Q: The target is ribosome maturation factor RimM from Chishuiella changwenlii.

Target sequence: MIKYKLTKRKNKIKGVVLNTSKELTVLINNPVDYQIDGLLIINNSKIEKESLVLDELKDYIITDKFKSICIKNNYQKIEYKNFQDLFYYLKINEIFCELSLTKEDSIYIGRVIDIKHNSIDIDFYTTDFNLLDKAYVLFDDITTIKIFTDYSLTFKEFHK

Starting binder: GKKIKNTFELTLDPKKVKDLEVRLQIRKVAEKRMREFQKKGGDFEEFKEMVEEAMEEVEEILEENGIEAELEYEVKETEEVIN

Predicted starting complex, target first:
């Protein structure tokens, strides 16, 4: 398991690393104990420290449980080469994502509308499932992206 | 119940080791040494010896890549509650 200290974040995050590319690190999101809640994707440019913590039993349990979740939910693509590859996949599959922006430790939930060289156009939604705003977000503004969480999957069912 | 757990925590600071491929190489070394130790088994003194050997290999990787950095690491023996 790896712990990460991220830019302008006091609390470290942790998870089992599935993939590390030049731009992105993809973790099995492990918020509490042995619970899994989707994927946590880190902008590598926002990593201030990383600590390898070797705990083979916990990592095995989380990895094995995640394999079962992938089979049950038919998650076919869980590794992403870069931001454009990730956001293209989210756009074409209409997958809601949770964005945490570096400047503001706030969570935004939305769907990608268009992908540019270093940015996205994204529709943001309220907690009541209403379209709130259309936004332009630079990749460099993003600290983390979560997908396949219980929260984001709920939006797929009920967005307006 | 309770059991004794040995942990090896290695900090891979991107400010000290900027090259991602070098950090991944170091991660693989530490992970390999830990897996080998868990298969073999041993006490905390033998665990510390494994960590020292792993860090020697890490220092060789840093030297081969022209990196003059000392990486922070911690070796602990702790009690863990098992449910």
């Amino acid at each position: 398991m790896i712990k990460y200290k991220l830019t302008k974040r006091k609390n470290k995050i942790k998870g089992v690393v599935l993939n590390t590319s030049k731009e992105l690190t993809v973790l099995i999101n492990n918020p509490v104990d042995y619970q899994i809640d989707g994927l946590l994707i880190i902008n590598n440019s926002k990593i201030e420290k990383e600590s390898l913590v070797l705990d083979e039993l916990k990592d095995y349990i989380i990895t094995d449980k995640f394999k079962s979740i992938c089979i049950k939910n038919n998650y076919q693509k869980i590794e992403y080469k870069n931001f454009q590859d990730l956001f293209y996949y989210l756009k074409i599959n209409e997958i809601f994502c949770e964005l945490s922006l570096t400047k503001e430790d706030s969570i935004y939930i939305g769907r990608v509308i268009d992908i540019k060289h270093n940015s996205i156009d994204i529709d943001f939604y309220t907690t009541d499932f209403n379209l709130l705003d259309k936004a332009y977000v630079l990749f460099d503004d993003i600290t983390t992206i979560k997908i396949f969480t219980d929260y984001s999957l709920t939006f797929k069912e009920f967005h307006k | 119940g309770k059991k004794i757990k040995n942990t090896f925590e290695l900090t891979l600071d991107p400010k000290k080791v900027k090259d991602l491929e070098v950090r991944l190489q170091i991660r693989k070394v530490a992970e390999k040494r830990m897996r080998e130790f868990q298969k073999k088994g041993g006490d905390f003194e033998e665990f510390k010896e494994m960590v020292e050997e792993a860090m020697e290999e890490v220092e060789e990787i840093l030297e081969e890549n022209g990196i003059e950095a000392e990486l922070e690491y911690e070796v602990k023996e702790t009690e863990e509650v098992i449910n």

A: All structures and binding effects here are computed and remain untested by experiment.

Q: What is the predicted verdict on Leu10Phe, in the binder's first strand?

A: Neutral; binding is flat. Leu10 makes a backbone hydrogen bond to target Leu52. With Phe, the pose shifts, that bond moves to Glu50, and the ring meets both residues. Binder Glu9 loses its salt bridge to target Lys3 and binder Leu20 leaves target Thr20, perhaps cancelling the gain.

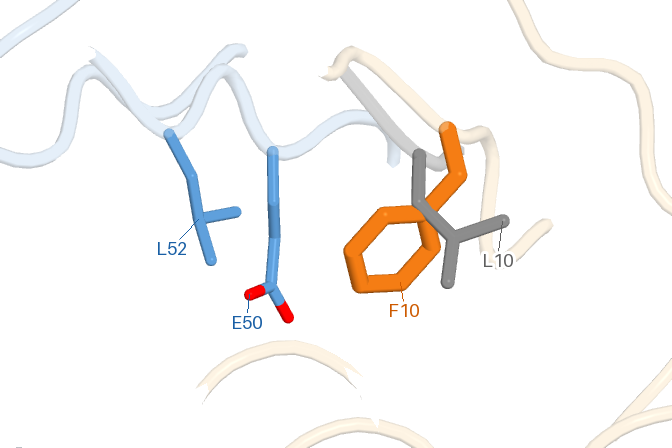
Leu10Phe near target Glu50 and Leu52, with the old side chain gray, the new one orange and target residues blue. Each close-up shows one of several predicted models, with close polar atoms joined by dashes; some don't hold up in repeat predictions, and the text doesn't count them.

Q: Is modelled binding worse or better with Lys5Arg, in the same strand?

A: Neither. Both positive side chains form a salt bridge with target Asp55, so they seem interchangeable.

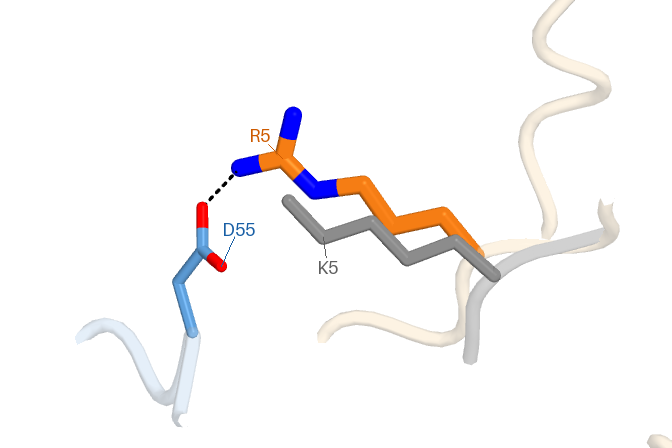
Lys5Arg with target Asp55.

Q: Is Met34Tyr, in the first helix, worth synthesizing for tighter binding?

A: Probably not; predicted binding is unchanged. Met34 rests against target Leu54. Tyr keeps that contact, hydrogen-bonds to the Leu54 backbone and reaches Glu56, without a net benefit.

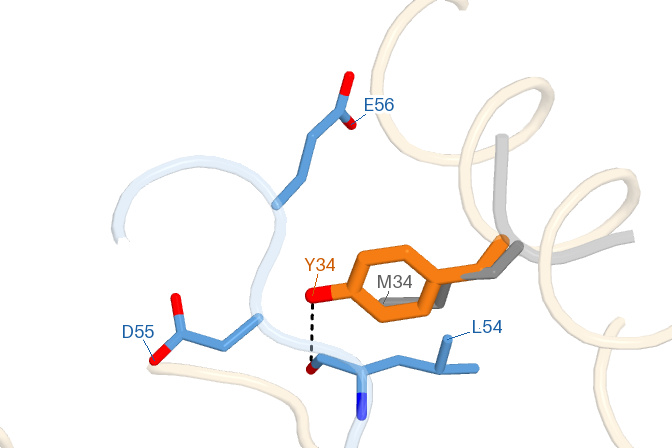
Met34Tyr with target Leu54, Asp55 and Glu56.

Q: Is Lys3Asp, early in the binder's first strand, bad news?

A: No, it is neutral in the model. Lys only grazes target Leu57 and Asp makes no lasting contact, so the charge probably matters little here.

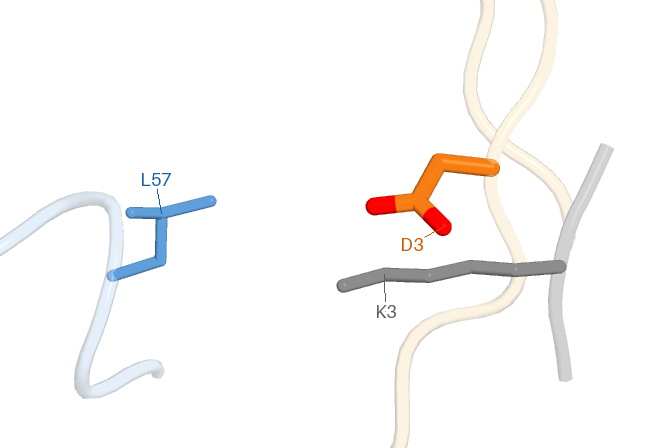
Lys3Asp near target Leu57.

Q: Suppose Glu9Arg were present in that strand. Would this be a poorer binder?

A: Yes, it is predicted to be poorer. Glu9 forms a salt bridge with target Lys3 and lies against Ser51 and Val53. Arg would replace that attraction with repulsion, a plausible cause, though the mutant cannot be placed reliably on the target.

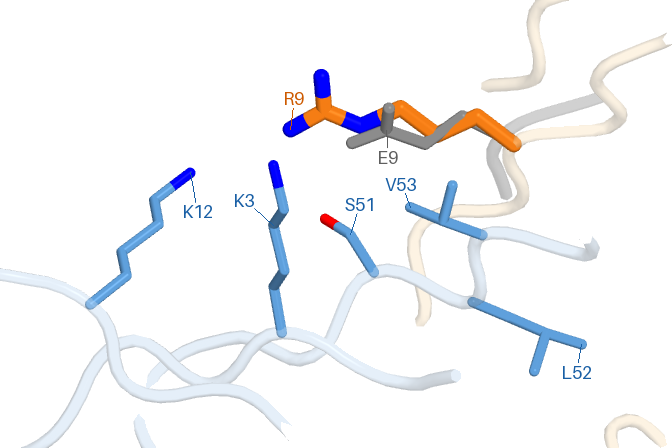
Glu9Arg with target Lys3, Ser51 and Val53.

Q: Does Ala30Phe, in the first helix, weaken predicted binding?

A: No, it is equivalent. Ala scarcely reaches target Leu52 and Leu54. Phe settles against Leu52, and binder Glu9 gains a hydrogen bond to target Ser51, but neither translates into an advantage.

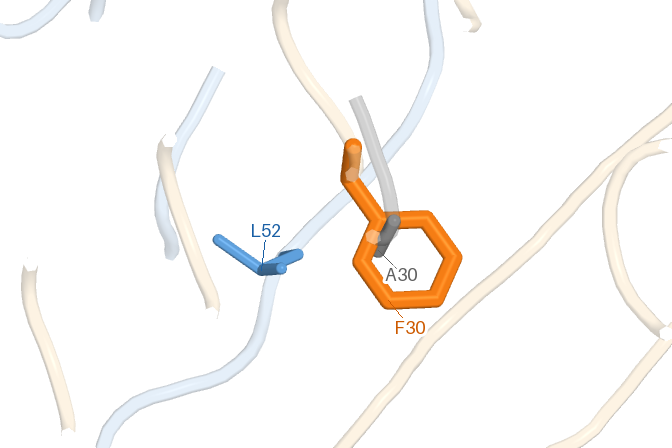
Ala30Phe with target Leu52.

Q: What verdict would you give Leu12Tyr, in the first strand?

A: Neutral, by prediction. Tyr keeps Leu's packing and backbone bond with target Glu50 and adds a hydrogen bond to it. Elsewhere there may be an even trade: binder Arg35 gains a salt bridge to target Glu56, while binder Arg23 loses its bridge to Glu50.

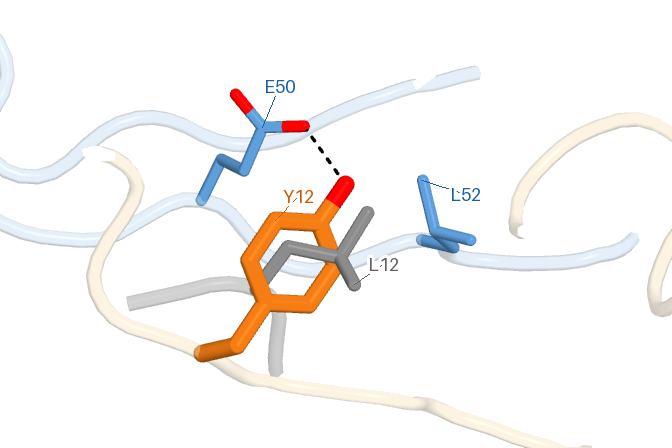
Leu12Tyr with target Glu50 and Leu52.

Q: Is binding worse or better with Arg27Leu, in the first helix?

A: Worse, the model suggests. Arg27 lies along target Ile2 and Leu52 and forms a salt bridge with Glu50. Leu has neither the reach nor the charge, which may explain the loss, but its own contacts are uncertain because no dependable pose emerges.

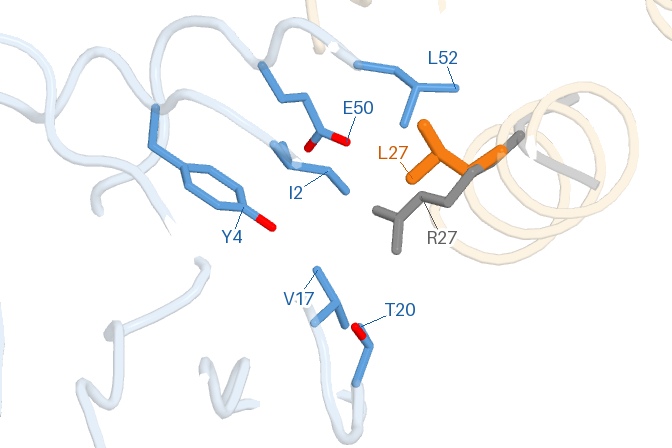
Arg27Leu with target Ile2, Glu50 and Leu52.

Q: Is Ala30Leu worth making?

A: Probably not; computed binding stays level. Leu reaches target Leu52 better than Ala does, but binder Phe8 loses its packing against target Leu54.

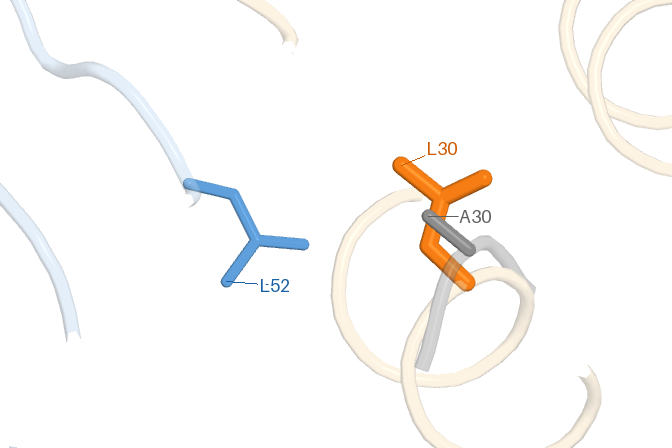
Ala30Leu with target Leu52.

Q: Is Leu12Met bad news for binding?

A: No, predicted binding rises greatly, making this the best design so far. Met keeps Leu's backbone bond and packing with target Glu50. Binder Asn6 gains a hydrogen bond to target Glu56 as binder Gln38 leaves it, binder Leu20 meets target Ser21, and binder Lys5 nears the like-charged target Lys58. Flexible, unbranched Met may let the strand settle better than Leu or Tyr does, though the contacts do not explain so large a gain.

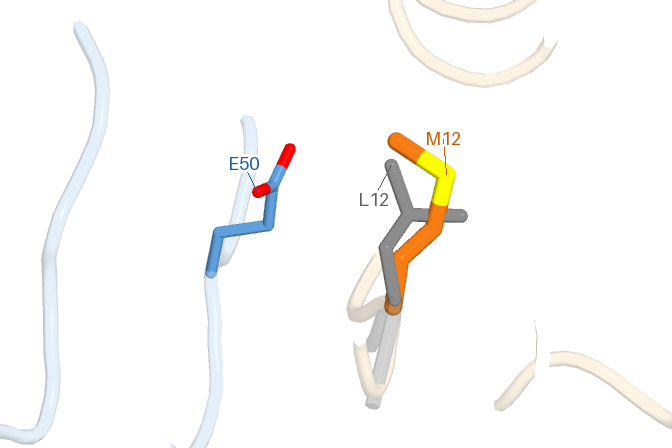
Leu12Met with target Glu50.

Q: With Met12 carried forward, would Phe8Lys in the first strand make a poorer binder?

A: Yes, a far poorer one in the model. Lys retains Phe's backbone bond and contact with target Leu54, but the pose shifts and binder Asn6 loses its hydrogen bonds to target Glu56. A charged chain probably covers the greasy leucine less well than an aromatic ring.

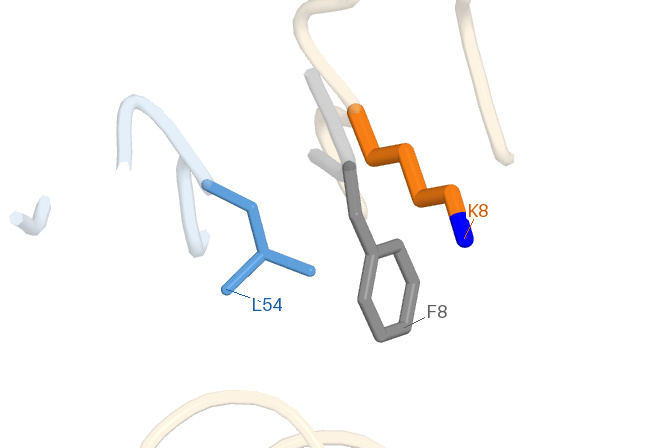
Phe8Lys with target Leu54.

Q: Does Pro14Val, in the loop after that strand, weaken the Met12 design?

A: No, it is predicted to strengthen it, giving a new best design so far. Pro only skims target residues Ile47 to Glu50. Val nestles against Ile47 and Glu48 and forms a backbone hydrogen bond with Glu48. Unlike proline, it has a backbone NH to donate, which may extend the strand pairing. The pose shifts, bringing binder Asp13 against target Lys49 and binder Lys15 against Glu48. At the other end, binder Lys5 leaves target Lys58 and binder Asn6 releases target Glu56.

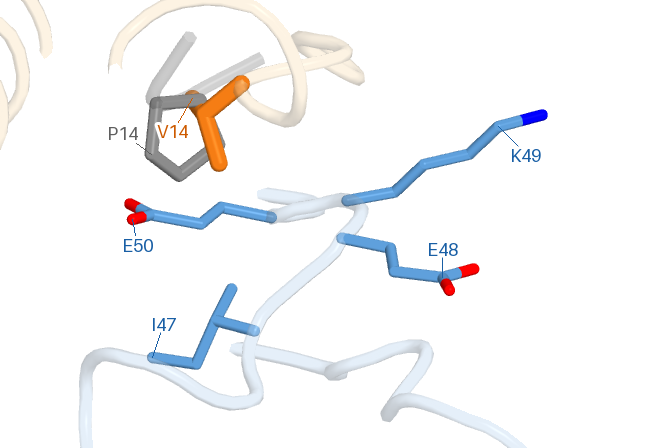
Pro14Val with target Ile47, Glu48, Lys49 and Glu50.

Q: With Met12 and Val14 both carried forward, what is the verdict on Leu10Val?

A: Neutral; expected binding is flat. Val keeps the backbone bond to target Leu52, and new contacts elsewhere, such as binder Met34 with target Val53, bring no advantage. Since Phe was also tolerated, the backbone may matter more here than side-chain size.

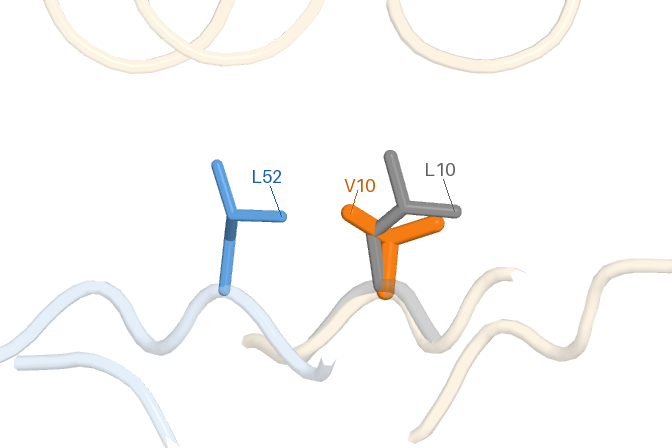
Leu10Val with target Leu52.

Q: Is binding worse or better with Glu31Asn, in the first helix?

A: Neither, as modelled. Glu leans on target Leu52, which the shorter Asn hardly reaches. That contact may be dispensable, or offset by binder Thr7 and Val14 meeting target Asp55 and Glu50, respectively.

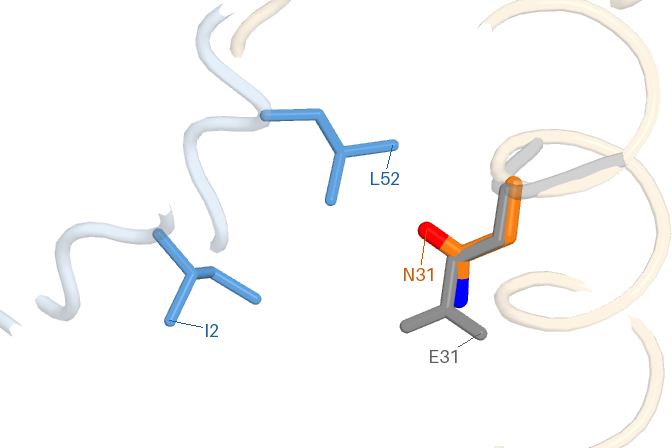
Glu31Asn near target Ile2 and Leu52.

Q: Is Glu59Lys, in the second helix, worth synthesizing?

A: Probably not; predicted binding holds steady. Neither side chain has a lasting target contact, so the charge reversal presumably goes unfelt.

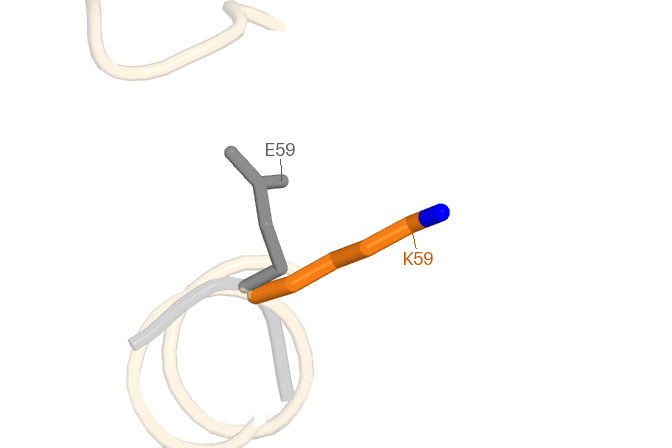
Glu59Lys, with no target residue close enough to draw.

Q: Is Leu71Ile, in a binder loop, bad news?

A: No, the prediction is neutral. This swaps similar hydrophobic side chains, and neither engages the target.

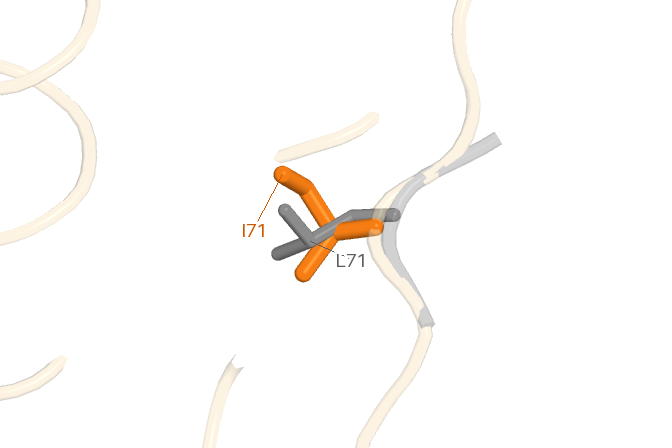
Leu71Ile, with no target residue nearby.

Q: Suppose Ala30Val were present. Would binding be poorer?

A: No, it is expected to be about as good. Val meets target Leu52 more fully than Ala, while binder Arg27 loses a hydrogen bond to target Thr25. As with Phe and Leu, extra bulk here brings no net gain.

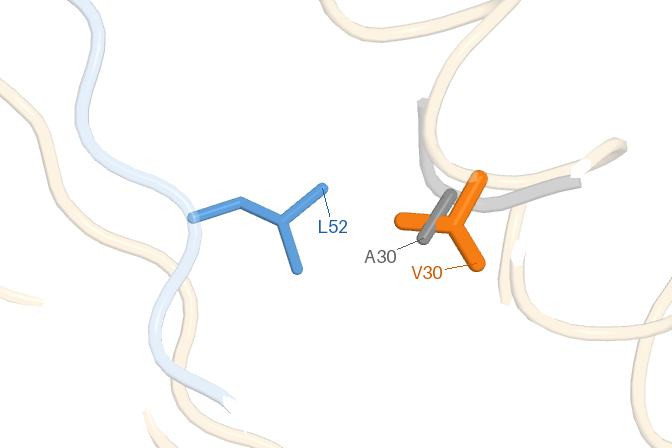
Ala30Val with target Leu52.

Q: Does Phe8Tyr make this a weaker binder?

A: Not weaker, just equivalent in the model. Tyr preserves both the backbone bond and the packing with target Leu54. Set beside the Lys result, this suggests the ring matters and a hydroxyl is tolerated.

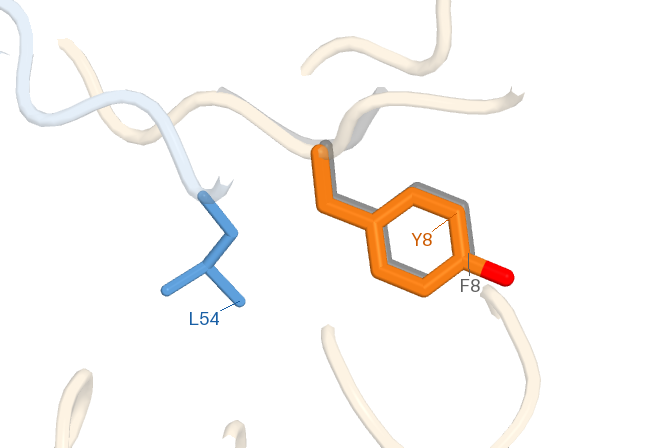
Phe8Tyr with target Leu54.

Q: Which design is best overall?

A: The one carrying Leu12Met and Pro14Val, which has a confidently modelled interface and is predicted to bind far better than the start.

Final binder: GKKIKNTFELTMDVKKVKDLEVRLQIRKVAEKRMREFQKKGGDFEEFKEMVEEAMEEVEEILEENGIEAELEYEVKETEEVIN

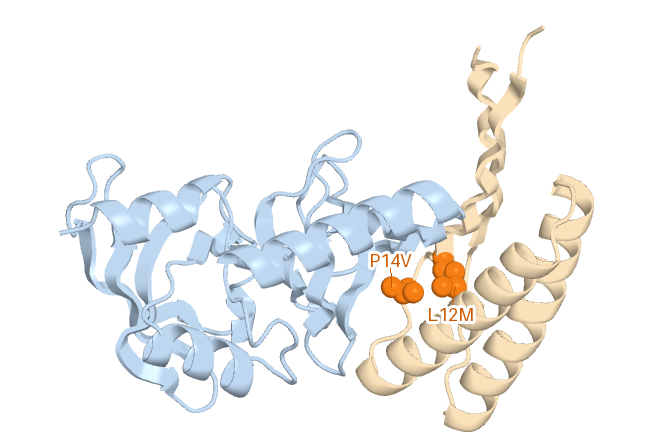
The final complex, with the target pale blue, the binder pale orange and the mutated side chains as orange spheres.

Q: What does this target want from a binder?

A: The predictions favor a strand paired along the target's exposed edge, with binder positions 8, 10, 12 and 14 making backbone bonds to target Leu54, Leu52, Glu50 and Glu48. They favor an aromatic ring at 8, Met at 12 and Val at 14, while 10 tolerates different hydrophobic sizes.

They also favor complementary charges: binder Glu9 facing target Lys3, and binder Arg27 reaching from the helix to target Glu50, with hydrogen bonds to Tyr4, Thr20 and Thr25. Lys or Arg at binder position 5 suits target Asp55. Binder Met34, Phe37 and Phe47 add hydrophobic cover for target Leu54, though the latter two were never varied.

The choices to avoid in the binder are Lys at 8, Arg at 9, Leu at 27 and Pro at 14. Enlarging position 30 or changing residues away from the interface offers no predicted gain.